# Side-chain swaps in a minibinder against a heavy-metal-associated domain

The starting design was an 87-residue helical minibinder that laid its first two helices against a heavy-metal-associated domain family protein from the Chlorobium/Pelodictyon group. All structures and binding outcomes here were computed rather than measured.

Target: MKQDVRVEGMTCGGCERSVKEALMELEGVLSAEASFLENVVRVDYDPDMISIRAIMSVIVELGFRVVP

Starting design: NPIEASIALAWELLAPLEEMRAELPGSSGSARRLIKRDIAALAKVFLRRAKELVEEAKASGAPEESYRRIEERMIPRLRELLEEAEQ

Backbone model:
Amino acid sequence: MKQDVRVEGMTCGGCERSVKEALMELEGVLSAEASFLENVVRVDYDPDMISIRAIMSVIVELGFRVVP
Amino acid sequence: NPIEASIALAWELLAPLEEMRAELPGSSGSARRLIKRDIAALAKVFLRRAKELVEEAKASGAPEESYRRIEERMIPRLRELLEEAEQ
């Protein structure tokens, strides 16, 4: 399942890499890409293995804000 | 008060896990299995980040009070939640 999550607070490529690495550690996340220029995190995940709620919680824990 | 702010921050990082944990008694089947997988996945990531933050704080010479609550309260609670979710 592919989803775009709107995210504020990423300011450089280091932030993008940190988000990607953390999300890829989650079982059930197939791929993740972050763009600070677009303010988006694009995730492909298995909704039977992990919820979007858990994915968003990781982004918030890293210090970024998820925007509706 | 900086100590109270640090405690509030630590509980804020745990809040989604504690909410998920509170949902377990009322859950069953695939929903319960997913909640447990969410808890385990989050606890693993939060443990690694908490340990990294403590190590960075120590390396930068931060006051012990800035990371003591993470080491003594947050990390043990995360380990407990992970262990419980994997049962």

On binder helix 1, L13 rested against target E61, while M20 and E23 met target R53, the latter through a salt bridge. On helix 2, L34, R37 and D38 held the target's D48–S51 loop. Farther along, binder L42 covered target A54 and S57, V45 touched target L26, and F46 lay against target E61. Binder R48 and R49 formed salt bridges with target E25 and E61, respectively.

Each candidate was built on the best design so far, the current lead.

## S27L

The binder bearing S27L was predicted to engage the target about as tightly as the starting design. Neither serine nor leucine made lasting target contact from this binder loop, and the swap was dropped.

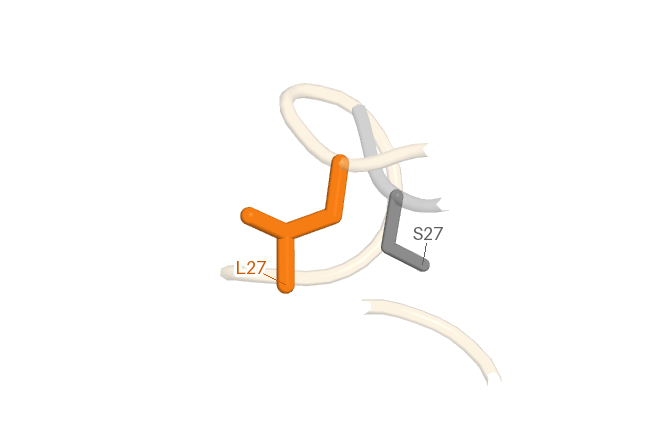
S27L, with the old side chain gray and the new one orange; target residues, blue in other close-ups, are too distant to appear. Throughout, dashed lines are the polar contacts of just the one model drawn; some don't hold up in repeat predictions, and the text doesn't count them.

## E18D and M20R

The model suggested that E18D with M20R raised affinity, and both were kept. Binder position 18 had no stable target contact either way. R20 leaned on target R53 as methionine had, but brought like charges together. Binder L42 also lost target S57, and R49 lost its bridge to target E61. These contacts did not explain the gain, and neither swap was tested alone.

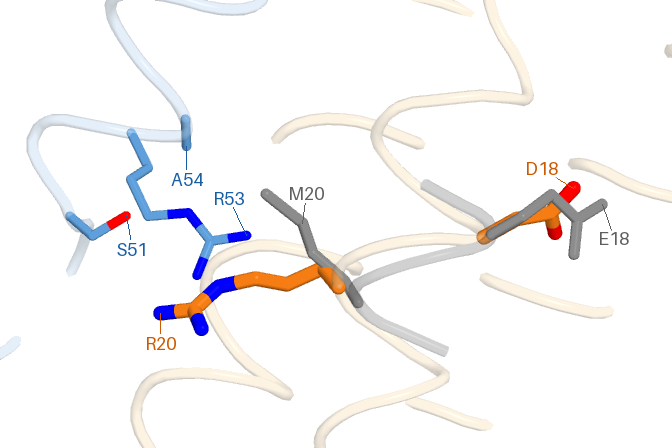
M20R and E18D with target S51, R53 and A54.

## P16E

When evaluated, P16E helped predicted binding and joined the current lead. The helix 1 proline had rested on target S57, whereas glutamate only grazed target R53 and S57. Binder L42 and R49 recovered their lost contacts, although K44 lost a bridge to target E27 and V45 left target E25 and L26. Removing proline, which interrupts helical hydrogen bonding, may have let the binder settle differently.

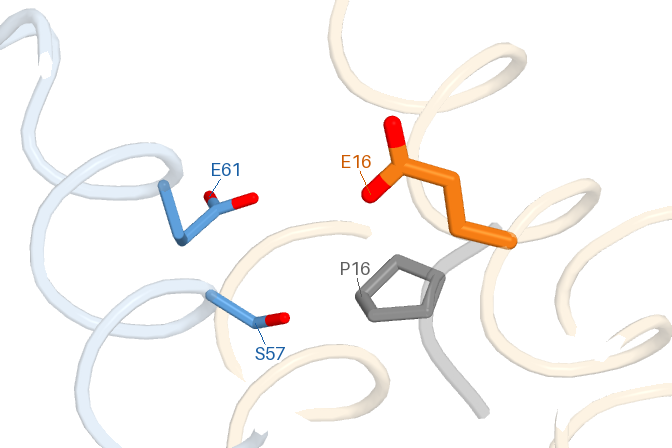
P16E with target S57 and E61.

## R49T

With R49T installed, the candidate was expected to be a far inferior binder. The helix 2 arginine had lain against target E61 and paired with its charge; with threonine, no reliable bound arrangement emerged. A short, neutral side chain presumably could not replace that reach and charge.

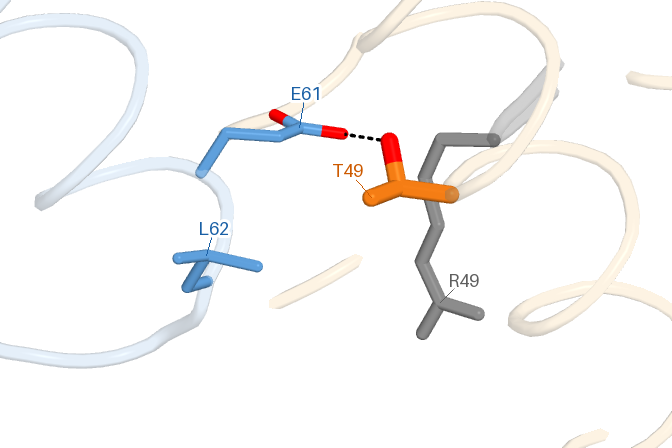
R49T with target E61 and L62.

## L34K

The predicted effect of L34K was much weaker binding. Binder L34 had nestled against target I50 and S51, and the lysine candidate could not be placed with confidence. Putting a charge against the hydrophobic isoleucine was a plausible cost.

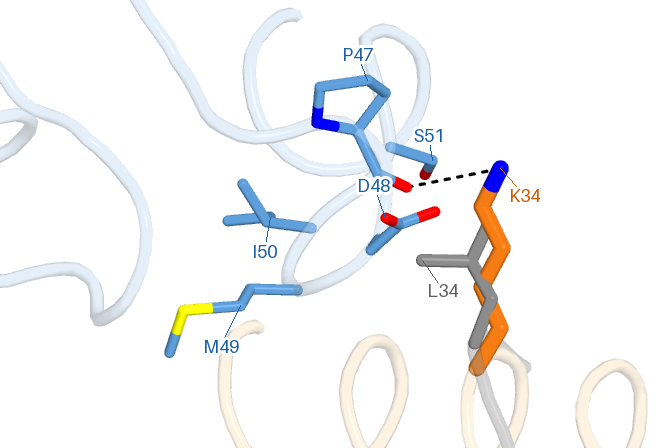
L34K with the target loop from P47 to S51.

## D38F

In short, the prediction for D38F was far worse. Binder D38 had hydrogen-bonded to both the backbone and side chain of target S51, beside target A54. Phenylalanine offered bulk and no equivalent bonding, which may be why the complex became uncertain.

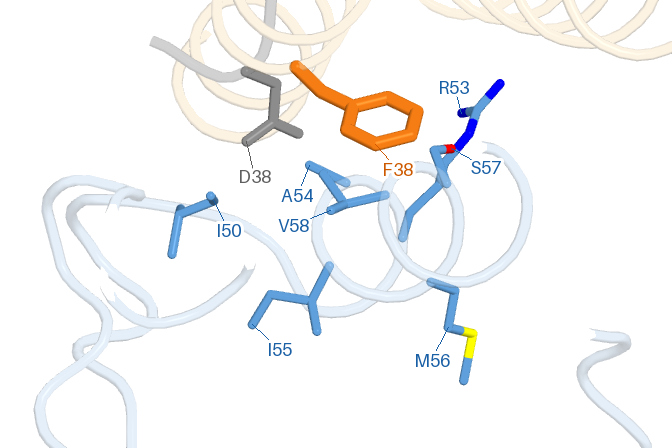
D38F overlaid on the earlier pose, with target residues including I50, A54 and S57.

## E19R and R20H

The binder bearing E19R and R20H was predicted to hold the target far less tightly than the current lead. Binder E19 had brushed target R53, with R20 also nearby, and the candidate found no convincing fit. Reversing the charge at 19 might have repelled that target arginine, but histidine's effect could not be separated.

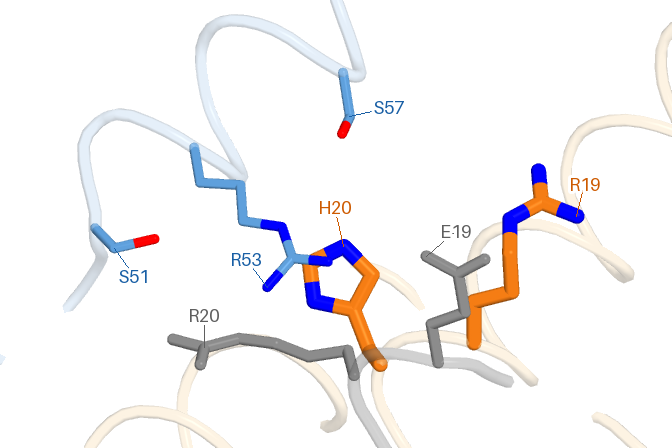
E19R and R20H with target S51, R53 and S57.

## E16S

Modelling suggested that E16S left affinity much lower. Glutamate's glancing contacts with target R53 and S57 gave way to nothing persistent, a small change for so large a drop. Since glutamate outperformed both proline and serine, its negative charge may have mattered near target R53.

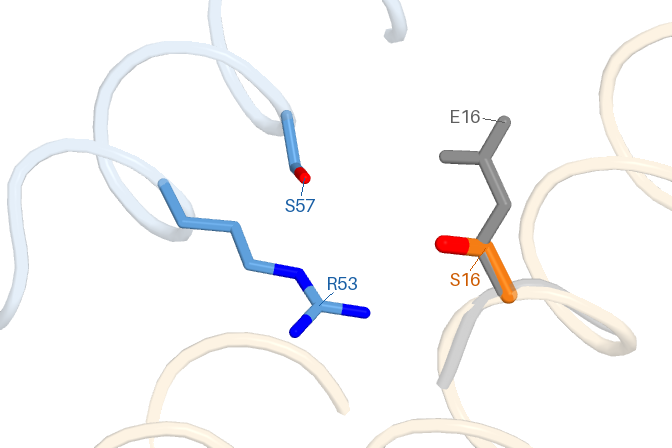
E16S with target R53 and S57.

## L13N and E23L

Evaluated together, L13N and E23L badly hurt predicted binding. They removed the helix 1 leucine resting on target E61 and the glutamate paired with target R53, leaving no trustworthy pose. Either loss could have been responsible.

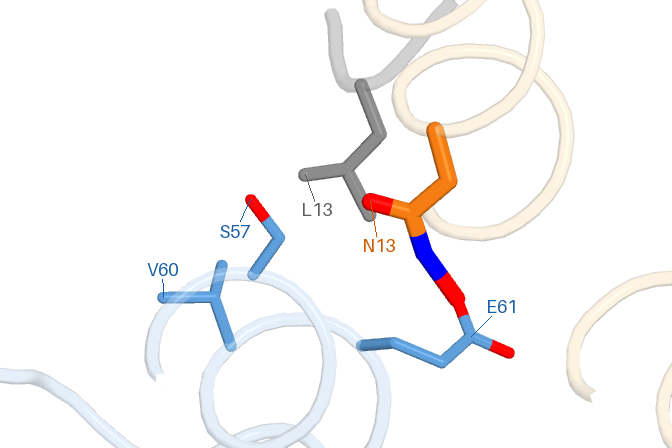
L13N with target S57, V60 and E61.

## L13M and F46M

With L13M and F46M in place, the design was modelled as a much poorer binder. Both original side chains had pressed on target E61. M46 still did, but M13 shifted to target S57 and V60. Binder L42 and V45 picked up target V58, while L42 left target A54 and R49 lost its bridge to target E61. The original pair may have helped position that bridge better than the flexible methionines.

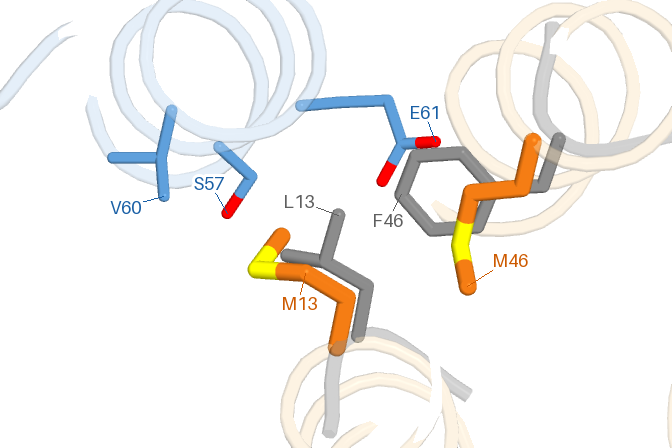
L13M and F46M with target S57, V60 and E61.

## R20Q and R49A

The expected effect of R20Q with R49A was far weaker binding. Glutamine removed a like charge near target R53, but alanine removed the salt-bridge partner of target E61, and the binder's placement became doubtful. This echoed R49T, although R20Q could also have contributed.

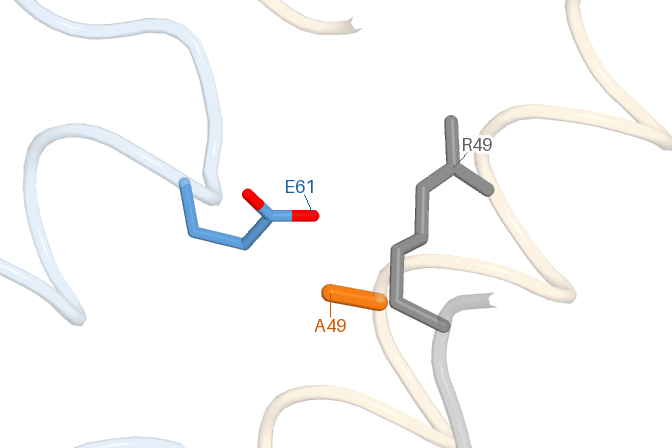
R49A with target E61.

## A41I

In a word, the computed verdict on A41I was better, and it was carried forward. The helix 2 alanine had scarcely reached target L26 and I50, whereas isoleucine sat against I50. The larger hydrophobic side chain probably filled spare room beside the target loop.

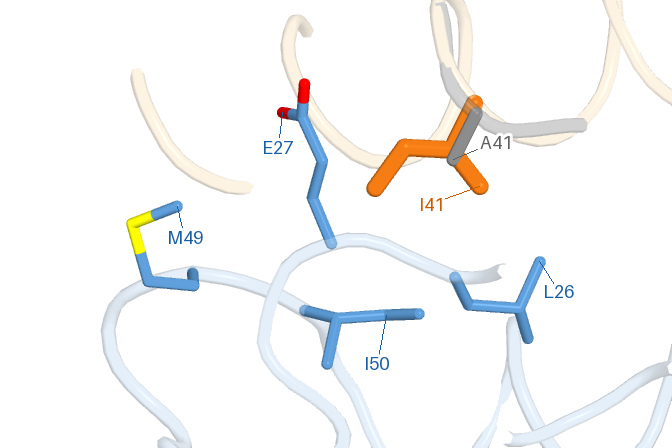
A41I with target L26, E27, M49 and I50.

## L42W

The candidate carrying L42W was predicted to bind much less tightly than the current lead. Binder L42 had fitted over target A54 and S57, and tryptophan yielded no dependable complex. Those small target residues probably let the helices approach too closely for a large ring.

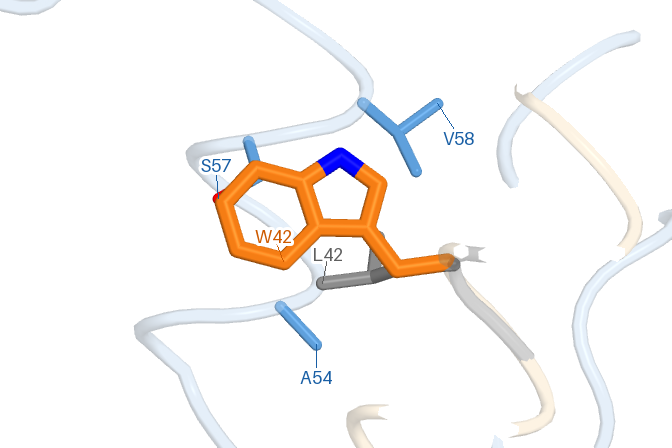
L42W overlaid on the earlier pose, with target A54, S57 and V58.

## E23S and L42F

The model put affinity far lower after E23S and L42F, with no clear binding arrangement. Serine gave up the charge that paired with target R53, and phenylalanine replaced the leucine over target A54 and S57. Crowding was again plausible, but the lost salt bridge could equally have mattered.

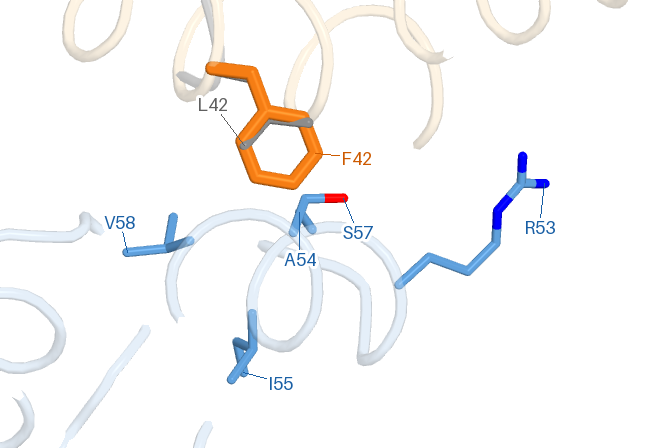
L42F overlaid on the earlier pose, with target residues including R53, A54 and S57.

## R37K and E86R

On evaluation, R37K with E86R improved predicted binding, and both entered the current lead. Like arginine, binder K37 hydrogen-bonded to the backbone of target D48 and lay along target M49. Position 86, on binder helix 3, made no sustained target contact before or after. The contacts revealed neither the reason nor which swap helped.

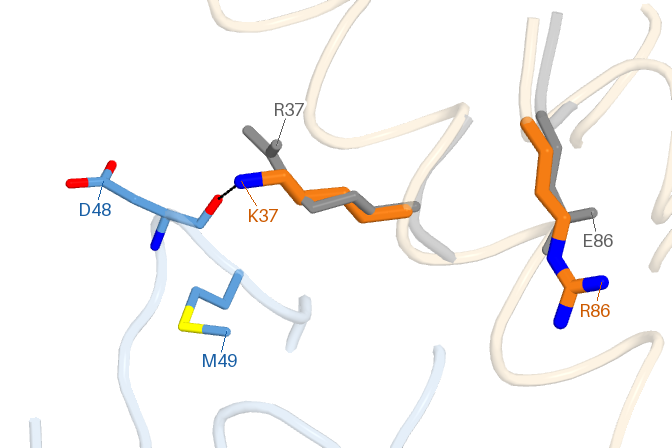
R37K and E86R with target D48 and M49.

## L13N

With only L13N installed, the candidate was predicted to be a far worse binder. Leucine had rested on target E61, while asparagine merely skimmed target V60 and E61. Binder L9 also lost target V60, and a new bridge from binder E16 to target R53 did not compensate. This suggested that leucine's nonpolar bulk helped seat this end of helix 1.

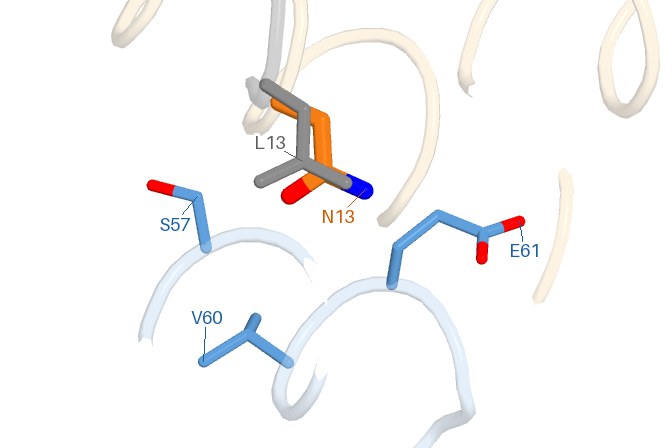
L13N with target S57, V60 and E61.

## L9Y and F46N

The computed effect of L9Y with F46N was much weaker binding. Binder L9 and F46 had covered target V60 and E61, respectively, and the candidate had no well-defined pose. Extra bulk at 9, lost hydrophobic surface at 46, or both could have been the cause.

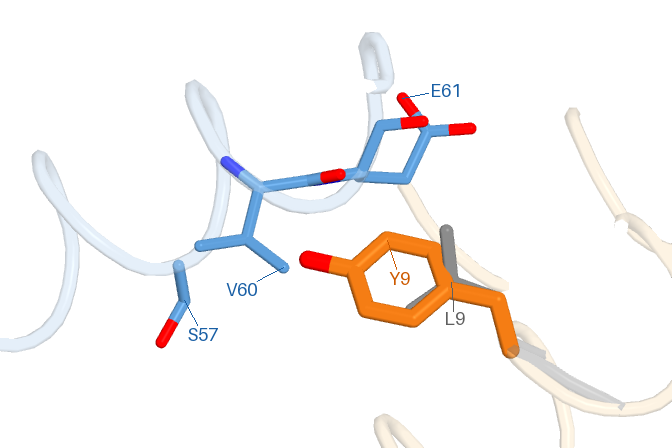
L9Y overlaid on the earlier pose, with target S57, V60 and E61.

## R20A and D38I

Put briefly, R20A with D38I was predicted to be far worse. The binder lost its arginine near target R53 and the aspartate bonded to target S51, and could not be positioned reliably. As with D38F, missing hydrogen bonds were a reasonable suspect, though D38I was never tested alone.

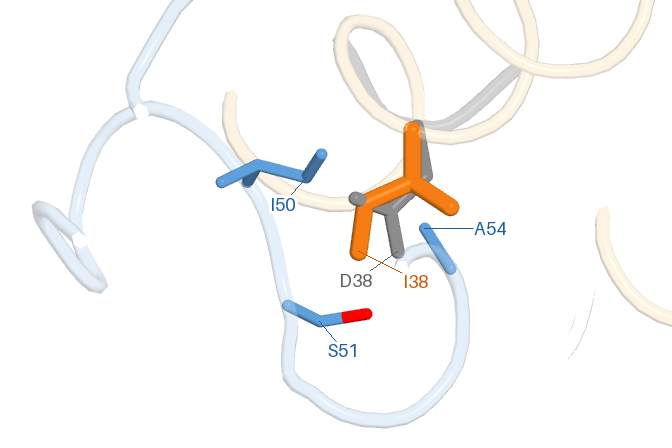
D38I overlaid on the earlier pose, with target I50, S51 and A54.

## The final design and what this target wants

The best design carried P16E, E18D, M20R, R37K, A41I and E86R. It had a confidently modelled interface and was predicted to bind far better than the start.

Final design: NPIEASIALAWELLAELDERRAELPGSSGSARRLIKKDIAILAKVFLRRAKELVEEAKASGAPEESYRRIEERMIPRLRELLEEARQ

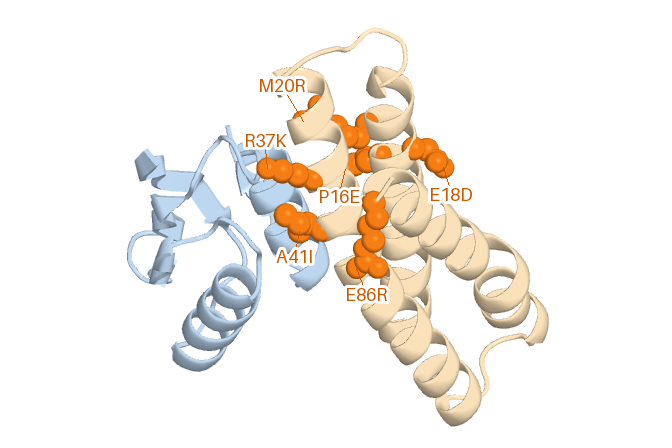
The final complex, with the target pale blue, the binder pale orange and side chains changed from the start as orange spheres.

Along the target's D48–S51 loop, the predictions favored hydrophobic binder residues L34 and I41 against I50, a hydrogen-bonding D38 at S51, and a long basic side chain at binder position 37 reaching the D48 backbone.

Along the target helix, they favored leucines at binder positions 9, 13 and 42, with binder F46 and R49 meeting target E61 through packing and charge. Near target R53, the preferred designs carried acidic E16 and E23, along with R20, whose role remained unexplained. Binder R48 paired with target E25 but was never varied.

The predictions argued against aromatic bulk at binder positions 38 and 42, lysine at 34, and short polar replacements at 13, 16 and 49.